Stepwise changes to a nanobody modelled against an acyl-CoA thioester hydrolase

The target was an acyl-CoA thioester hydrolase from Chitinophaga: MIIKEPEALYTVRFSDCDPFGHLNNASYINYFMNAREDHLAATYNMHLKDYAVKGVGWVVAQHQISYLKPALVAEKVHIFSRVLEFSNNHILVEMWMTDEAKKKVKAFLWSKFVHIDLKTGKKAEHDEALLNLLGSIRVEHNGIDTFDQRVGAVLQSF

The starting nanobody, numbered sequentially along its chain, was: EVQLVESGGGLVQPGGSLTLSCAASGFTFSKTPMAWYRQAPGKKRELVAGITTSGDTEYADSVKGRFTISRDNAKNSVYLQMNSLRAEDTAVYYCAAFELDTELGPIIPYWGQGTLVTVSS

Backbone model:
């Protein structure tokens, strides 16, 4: 059975925090992006460098983020990710961060990735193997379609 | 009442060494991440080194390889070993405690009163 919601545990570093010991808002994006890359490697054996060798990659077209509870200096946080939607040329990834005990959601993120040809800078299409993987790991919306509704749905499960 | 008392500062020549100590009381030290910050005249306070409750450490790039942070939970103390000191290390050094409050509001770090380190020939 394929894992659709990979996760990993991270420690919030002192240097990523403001003087009050809260993770800087800009740093959340870095934590989420690093976690998605780790999830792809660890769970799907998918390494972004291998696509770059083939002349393709992804760029972020858009982020939407909600800051729900502060992530705190030296705290351990879980980061989860899943594919919410995809097409021939884009992937919408949904991610959230929790405390170590998985009792509180700290932040929620949508990231829209666009596939590109690295040589030309133009949109590229996902190959068949990648479309099959995306289809096997995509999760159902259950009629909950907006960022704010998705934040609410995730909070309800906690 | 939380108290953080720094000691060990003083005048030292370039290339010399000092050990700073911070004695802590009024909170559960073993469950509290600790750090050293410094502030040079006319500059903002900056992180020097941090240490988690499990002993994991982090250092500012400017001090890596020269400074070592450590903690002793039995003595409720955190230390900063400073080697190969340079003139730019001259600052007031502050001990900080990040008592985590997961239920009742924002974290407010506790600060000591500071200990002056002067690196001068």
């Amino acid at each position: 059975m394929i894992i659709k919601e990979p996760e990993a545990l991270y420690t919030v570093r002192f240097s990523d925090c403001d003087p009050f010991g809260h993770l800087n808002n800009a740093s959340y994006i870095n934590y989420f992006m690093n976690a998605r890359e780790d999830h792809l490697a660890a769970t799907y054996n998918m390494h972004l460098k291998d696509y770059a060798v083939k002349g393709v990659g992804w760029v972020v077209a858009q982020h939407q983020i909600s800051y729900l509870k502060p992530a705190l200096v030296a705290e351990k946080v879980h980061i989860f990710s899943r594919v919410l939607e995809f097409s021939n040329n884009h992937i919408l990834v949904e991610m959230w961060m929790t405390d170590e005990a998985k009792k509180k959601v700290k932040a929620f993120l949508w990231s829209k990735f666009v596939h590109i040809d690295l040589k030309t800078g133009k949109k590229a299409e996902h190959d068949e193997a990648l479309l099959n993987l995306l289809g096997s790991i995509r999760v159902e919306h259950n009629g909950i379609d907006t960022f704010d509704q998705r934040v609410g749905a995730v909070l309800q499960s906690f | 009442e939380v108290q953080l008392v720094e000691s060990g500062g003083g005048l030292v020549q370039p290339g010399g060494s000092l050990t700073l100590s911070c004695a802590a009381s009024g909170f559960t030290f073993s469950k509290t991440p600790m750090a050293w910050y410094r502030q040079a005249p006319g500059k903002k306070r900056e992180l020097v080194a941090g240490i988690t409750t499990s002993g994991d450490t982090e250092y500012a790039d400017s001090v890596k390889g020269r400074f070592t942070i450590s903690r002793d939970n039995a003595k409720n103390s955190v230390y900063l070993q400073m080697n190969s000191l340079r003139a730019e290390d001259t600052a007031v050094y502050y001990c900080a405690a990040f008592e985590l409050d997961t239920e009742l509001g924002p974290i407010i770090p506790y600060w000591g009163q500071g200990t002056l380190v002067t690196v001068s020939s």

All structures and outcomes described here were computed, and none was confirmed by experiment.

The first step changed the binder's serine 54 to aspartate in CDR2, with isoleucine 107 to valine and proline 109 to alanine in CDR3, and the modelled interface deteriorated sharply. Pro109 had rested against the target's Pro19 and Phe20, Ile107 had made only glancing contact, and Ser54 had no steady partner. The variant could not be placed reliably, which left the cause unresolved, and the starting design remained the reference.

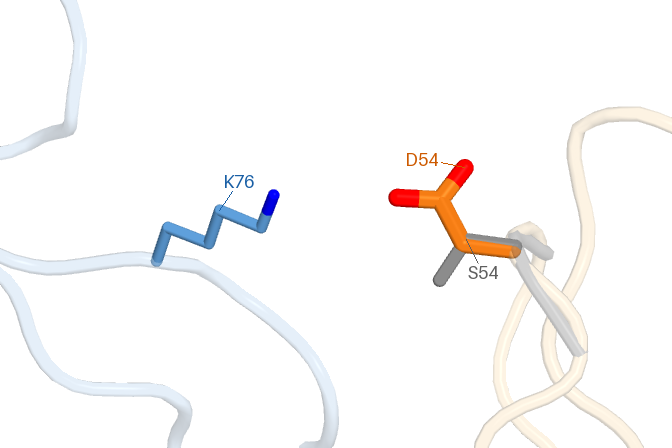
Serine 54 to aspartate on the reference pose near target Lys76, with the old side chain gray, the new one orange and the target blue. Here and below, any dashes link polar atoms that lie close in one sampled model; the text counts only contacts that most of the models share.

Changing isoleucine 107 to alanine alone left predicted binding about the same. Isoleucine had brushed the target's Phe20 and His22, and alanine still brushed Phe20, suggesting that the larger side chain contributed little here. The change was not kept.

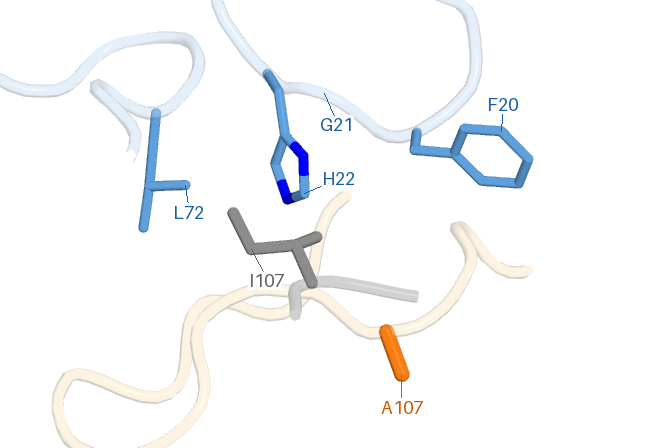
Isoleucine 107 to alanine, with target Phe20, Gly21, His22 and Leu72.

Leucine 100 to valine, proline 106 to arginine and proline 109 to serine, all in CDR3, were together predicted to improve binding greatly. Valine preserved the packing on target Leu72, Arg106 grazed that residue, and Ser109 met target Pro19 and Phe20 more lightly than proline had. The gains lay elsewhere: binder Glu103 formed a backbone hydrogen bond to target Lys104, and Ile107 settled against target Gly21 and His22. Because proline restricts the backbone, its removal may have let the loop fit better, although no change was isolated. This variant became the reference.

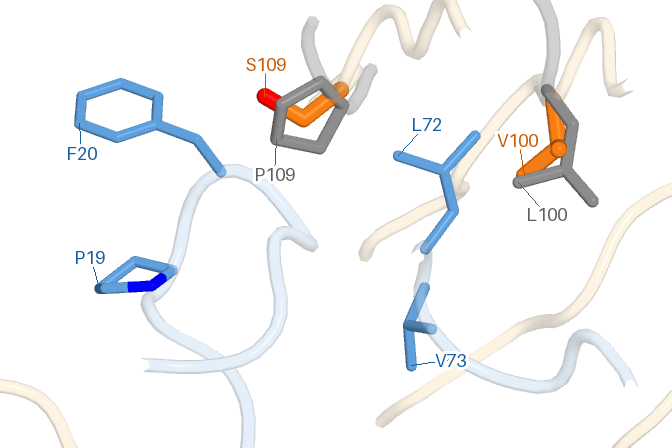
Proline 109 to serine and leucine 100 to valine, with target Pro19, Phe20, Leu72 and Val73.

With proline 33 to alanine in CDR1, isoleucine 107 to phenylalanine and serine 109 to histidine, the modelled interface deteriorated severely, and the variant was discarded. Ala33 kept proline's contact with target Phe14 but lost Ala74. Phe107 exchanged target His22 for Phe20, against which His109 also lay. Either the lost packing or crowding by the new rings could have been responsible.

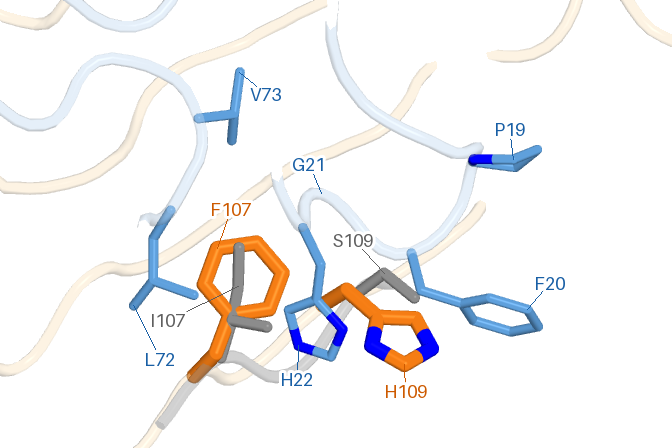
Isoleucine 107 to phenylalanine and serine 109 to histidine, with target Pro19 to His22, Leu72 and Val73.

Glutamate 58 to tyrosine in CDR2, combined with glycine 105 to tyrosine and serine 109 to lysine in CDR3, was predicted to impair binding greatly. In the reference, which was retained, Glu58 hydrogen-bonded to the backbone of target Phe14 and Ser15 and to the Ser15 side chain. A carboxylate suits the exposed amides at the start of a helix, and tyrosine would probably replace it poorly, but no dependable complex emerged to show this.

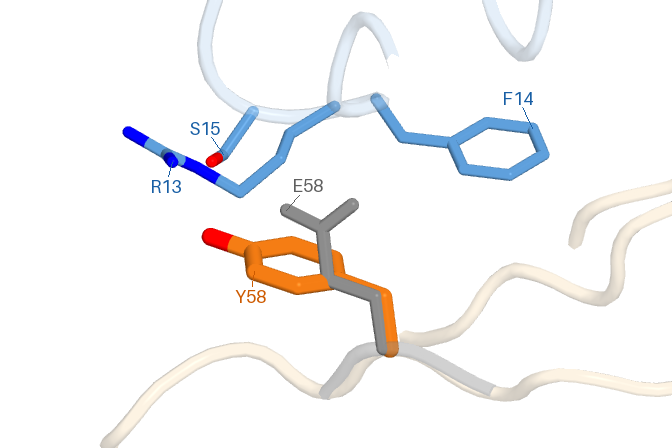
Glutamate 58 to tyrosine on the reference pose, with target Arg13, Phe14 and Ser15.

Serine 54 to aspartate, now on its own, made no appreciable difference to predicted binding. Aspartate gained a salt bridge to target Lys76, while binder Ile107 lost its packing on target His22. Exposed ion pairs often barely repay the cost of shedding water, which may have applied here. Serine was kept.

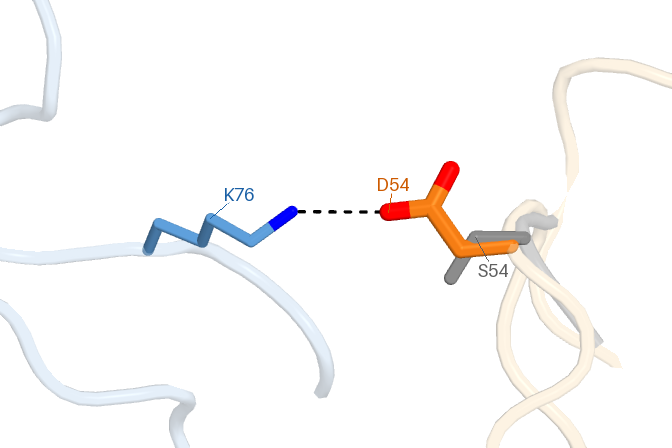
Serine 54 to aspartate, with target Lys76.

The next step changed glycine 50 to alanine and glutamate 58 to proline in CDR2, and phenylalanine 98 to leucine in CDR3. The modelled interface deteriorated drastically, leaving no reliable placement, and the reference stood. Phe98 had lain against target Phe14, Phe20, Gly21 and Val73, a largely nonpolar patch suited to a broad ring. Proline also could not supply the hydrogen bonds of Glu58, so several losses may have combined.

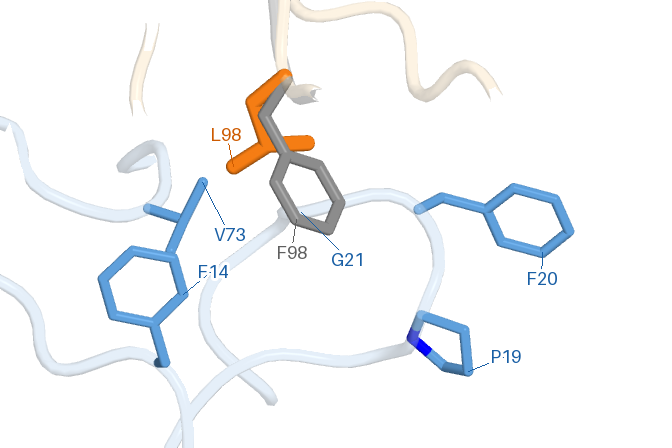
Phenylalanine 98 to leucine on the reference pose, with target Phe14, Phe20, Gly21 and Val73.

Isoleucine 107 to alanine was then tried in the altered CDR3, and the modelled interface improved. Alanine gave up packing on target His22 and Leu72 but stayed against Gly21 and made a backbone hydrogen bond to His22. Binder Ser109 also bonded to the backbone of target Pro19. The smaller side chain probably let the main chain approach, a benefit that seemed to depend on the surrounding loop, since the same change had earlier been neutral. This design became the reference.

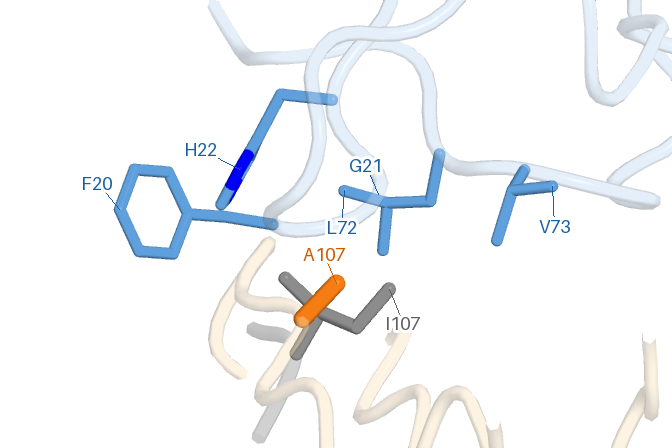
Isoleucine 107 to alanine, with target Phe20, Gly21, His22, Leu72 and Val73.

At the neighbouring position, isoleucine 108 to threonine left the modelled interface essentially unchanged and was not adopted. Both residues only skimmed target Phe20, consistent with a peripheral site that tolerated a polar group.

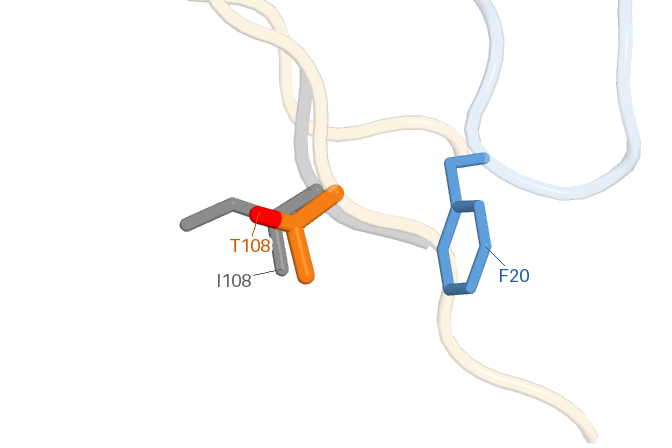
Isoleucine 108 to threonine, with target Phe20.

Methionine 34 to leucine in CDR1, glycine 50 to isoleucine and phenylalanine 98 to tyrosine were jointly predicted to impair binding severely, and were dropped. Met34 and Gly50 had been at the margin of target Phe14. Added bulk at position 50 or a hydroxyl in the nonpolar patch around Phe98 might have interfered, but the variant's position was too uncertain to tell.

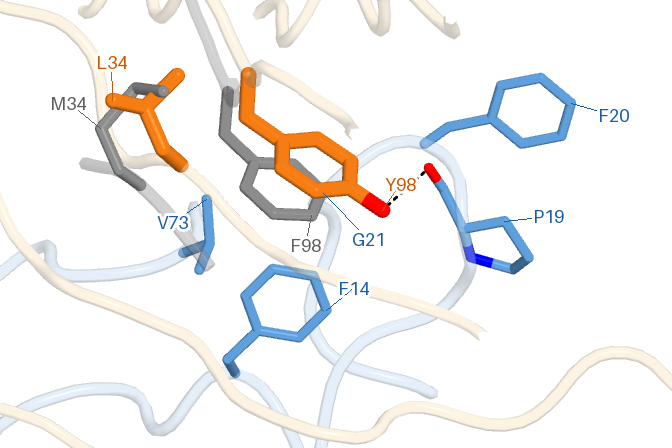
Phenylalanine 98 to tyrosine and methionine 34 to leucine, with target Phe14, Phe20, Gly21 and Val73.

When phenylalanine 98 was changed to valine alone, the modelled interface deteriorated. Valine held on to target Val73 but no longer reached Phe14, Phe20 or Gly21. Binder Glu58 gained packing on target Ser15 but lost a salt bridge to Arg13, and the binder's Ser109 and Trp111 lost their packing on target Phe20 and Pro19, respectively. Hydrophobicity without the ring's reach appeared insufficient, and Phe98 stayed.

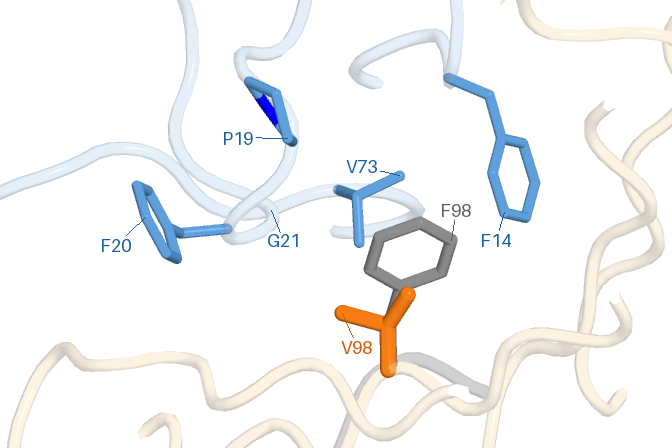
Phenylalanine 98 to valine, with target Phe14, Pro19, Phe20, Gly21 and Val73.

Alanine 107 to leucine was predicted to impair binding and was rejected. Leucine reached target Leu72, but the backbone hydrogen bond to His22 disappeared, as did the hold of binder Ser109 on target Pro19 and Phe20. This supported the inference that, in this version of the loop, close approach mattered more than extra nonpolar surface.

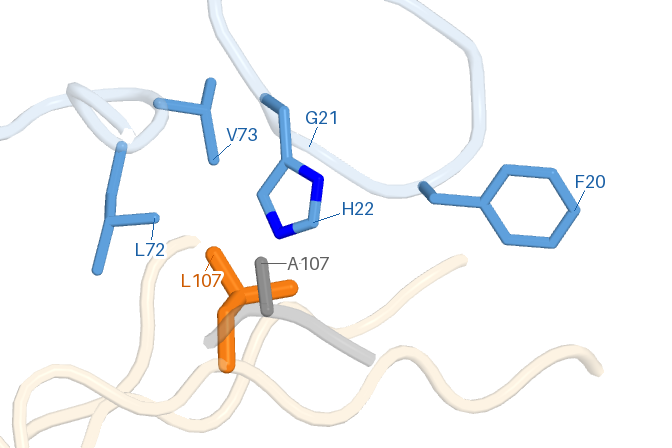
Alanine 107 to leucine, with target Phe20, Gly21, His22 and Leu72.

After proline 33 to tyrosine, glutamate 58 to glutamine and, in CDR3, glutamate 103 to tryptophan, the modelled interface deteriorated greatly. Neutral Gln58 kept the hydrogen bond to the backbone of target Phe14 but lost the bonds to Ser15 and the salt bridge to Arg13. Tyr33 added contact with target Val73, binder Thr52 lost its packing on target Ala74, and Trp103 preserved the backbone bond to target Lys104. The missing charge at position 58 was a plausible cause, though not isolated, and none of the changes was kept.

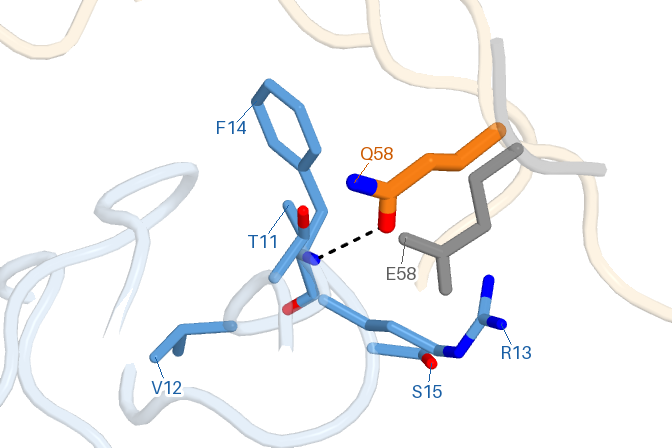
Glutamate 58 to glutamine, with target Thr11 to Ser15.

Glutamate 58 to aspartate, phenylalanine 98 to aspartate and glycine 105 to proline followed, and were predicted to impair binding heavily. No trustworthy complex was obtained, and the reference held. The shorter Asp58 may have fallen short of the target helix, while Asp98 would have put a charge against nonpolar residues.

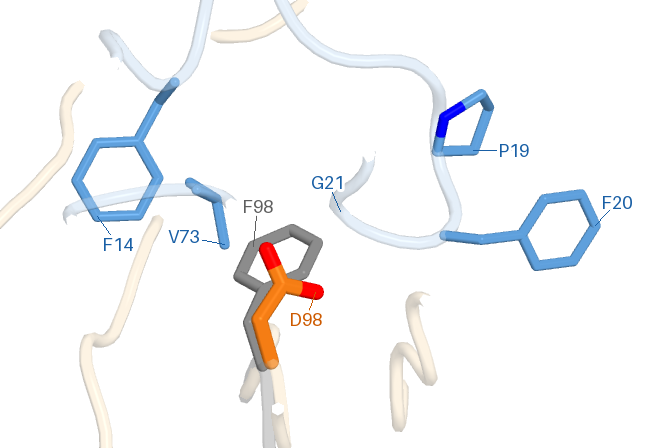
Phenylalanine 98 to aspartate on the reference pose, with target Phe14, Phe20, Gly21 and Val73.

Another step combined methionine 34 to tyrosine, isoleucine 51 to leucine in CDR2 and serine 109 to tyrosine, and the modelled interface deteriorated. Positions 34 and 51 remained marginal to target Phe14. Tyr109 spread over target Pro19, Phe20 and Gly21 and bonded to the backbone of Asp18 and Gly21, and further contacts appeared elsewhere. However, binder Phe98 lost target Phe20 and Gly21, and Ala107 lost its bond to target His22. The new contacts may have displaced more valuable ones, and the variant was set aside.

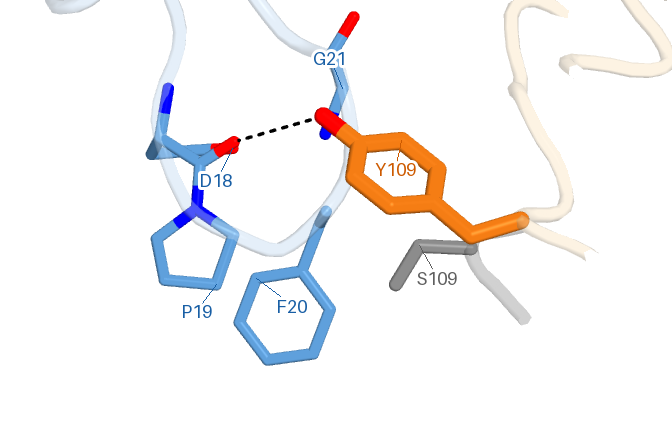
Serine 109 to tyrosine, with target Asp18, Pro19, Phe20 and Gly21.

Glycine 50 to leucine, isoleucine 108 to alanine and serine 109 to arginine were predicted to impair binding greatly and were not carried forward. Ser109 had fitted against target Phe20 while bonding to the Pro19 backbone. Larger residues there or at position 50 may have obstructed the approach, but without a reliable structure this remained conjecture.

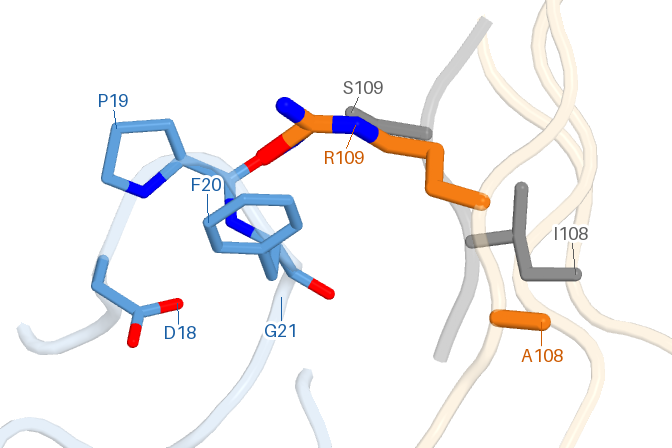
Serine 109 to arginine and isoleucine 108 to alanine, with target Asp18 to Gly21.

With valine 100 to tryptophan, leucine 104 to glutamate and glycine 105 to aspartate, all in CDR3, the modelled interface improved, giving a new reference. Where valine had packed only on target Leu72, tryptophan also covered Ala74 and Glu75 and hydrogen-bonded to the Val73 backbone. Asp105 replaced glycine's faint contacts with salt bridges to target Lys69 and Lys104. Binder residue 104 had no steady partner before or after. Binder Ala107 gained packing on target His22, while Glu103 lost its backbone bond to target Lys104. Both wider packing and charge pairing probably helped, although their shares could not be separated.

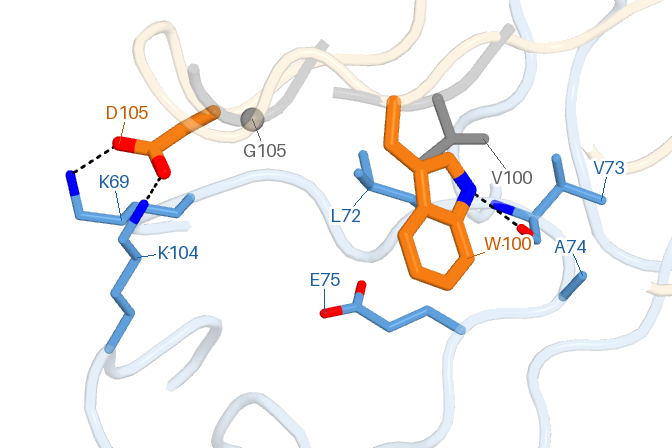
Valine 100 to tryptophan and glycine 105 to aspartate, with target Lys69, Leu72 to Glu75 and Lys104.

This design was the best overall and was predicted to bind far better than the start. It carried Trp100, Glu104, Asp105, Arg106, Ala107 and Ser109 as its new residues, in the sequence: EVQLVESGGGLVQPGGSLTLSCAASGFTFSKTPMAWYRQAPGKKRELVAGITTSGDTEYADSVKGRFTISRDNAKNSVYLQMNSLRAEDTAVYYCAAFEWDTEEDRAISYWGQGTLVTVSS

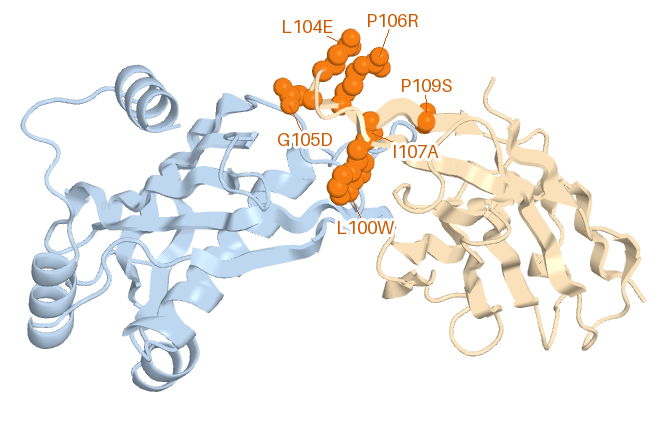
The whole final complex, with the target pale blue, the binder pale orange and side chains that differ from the start as orange spheres.

The predictions favored a binder that surrounded target Phe14 with Pro33, Ala35, framework Leu47 and Phe98, with Thr52 against target Ala74 and framework Trp111 against target Pro19. Single changes supported a broad aromatic side chain at position 98 and, once CDR3 had been altered, a small one at 107. Combined changes pointed less directly to glutamate at 58 for target Arg13 to Ser15, tryptophan at 100 for target Leu72 to Glu75, aspartate at 105 for the target's lysines, and serine at 109 beside target Phe20. The predictions argued against shrinking Phe98 or enlarging Ala107 and, more tentatively, against replacing Glu58, restoring the CDR3 prolines or adding bulk at positions 50 and 109.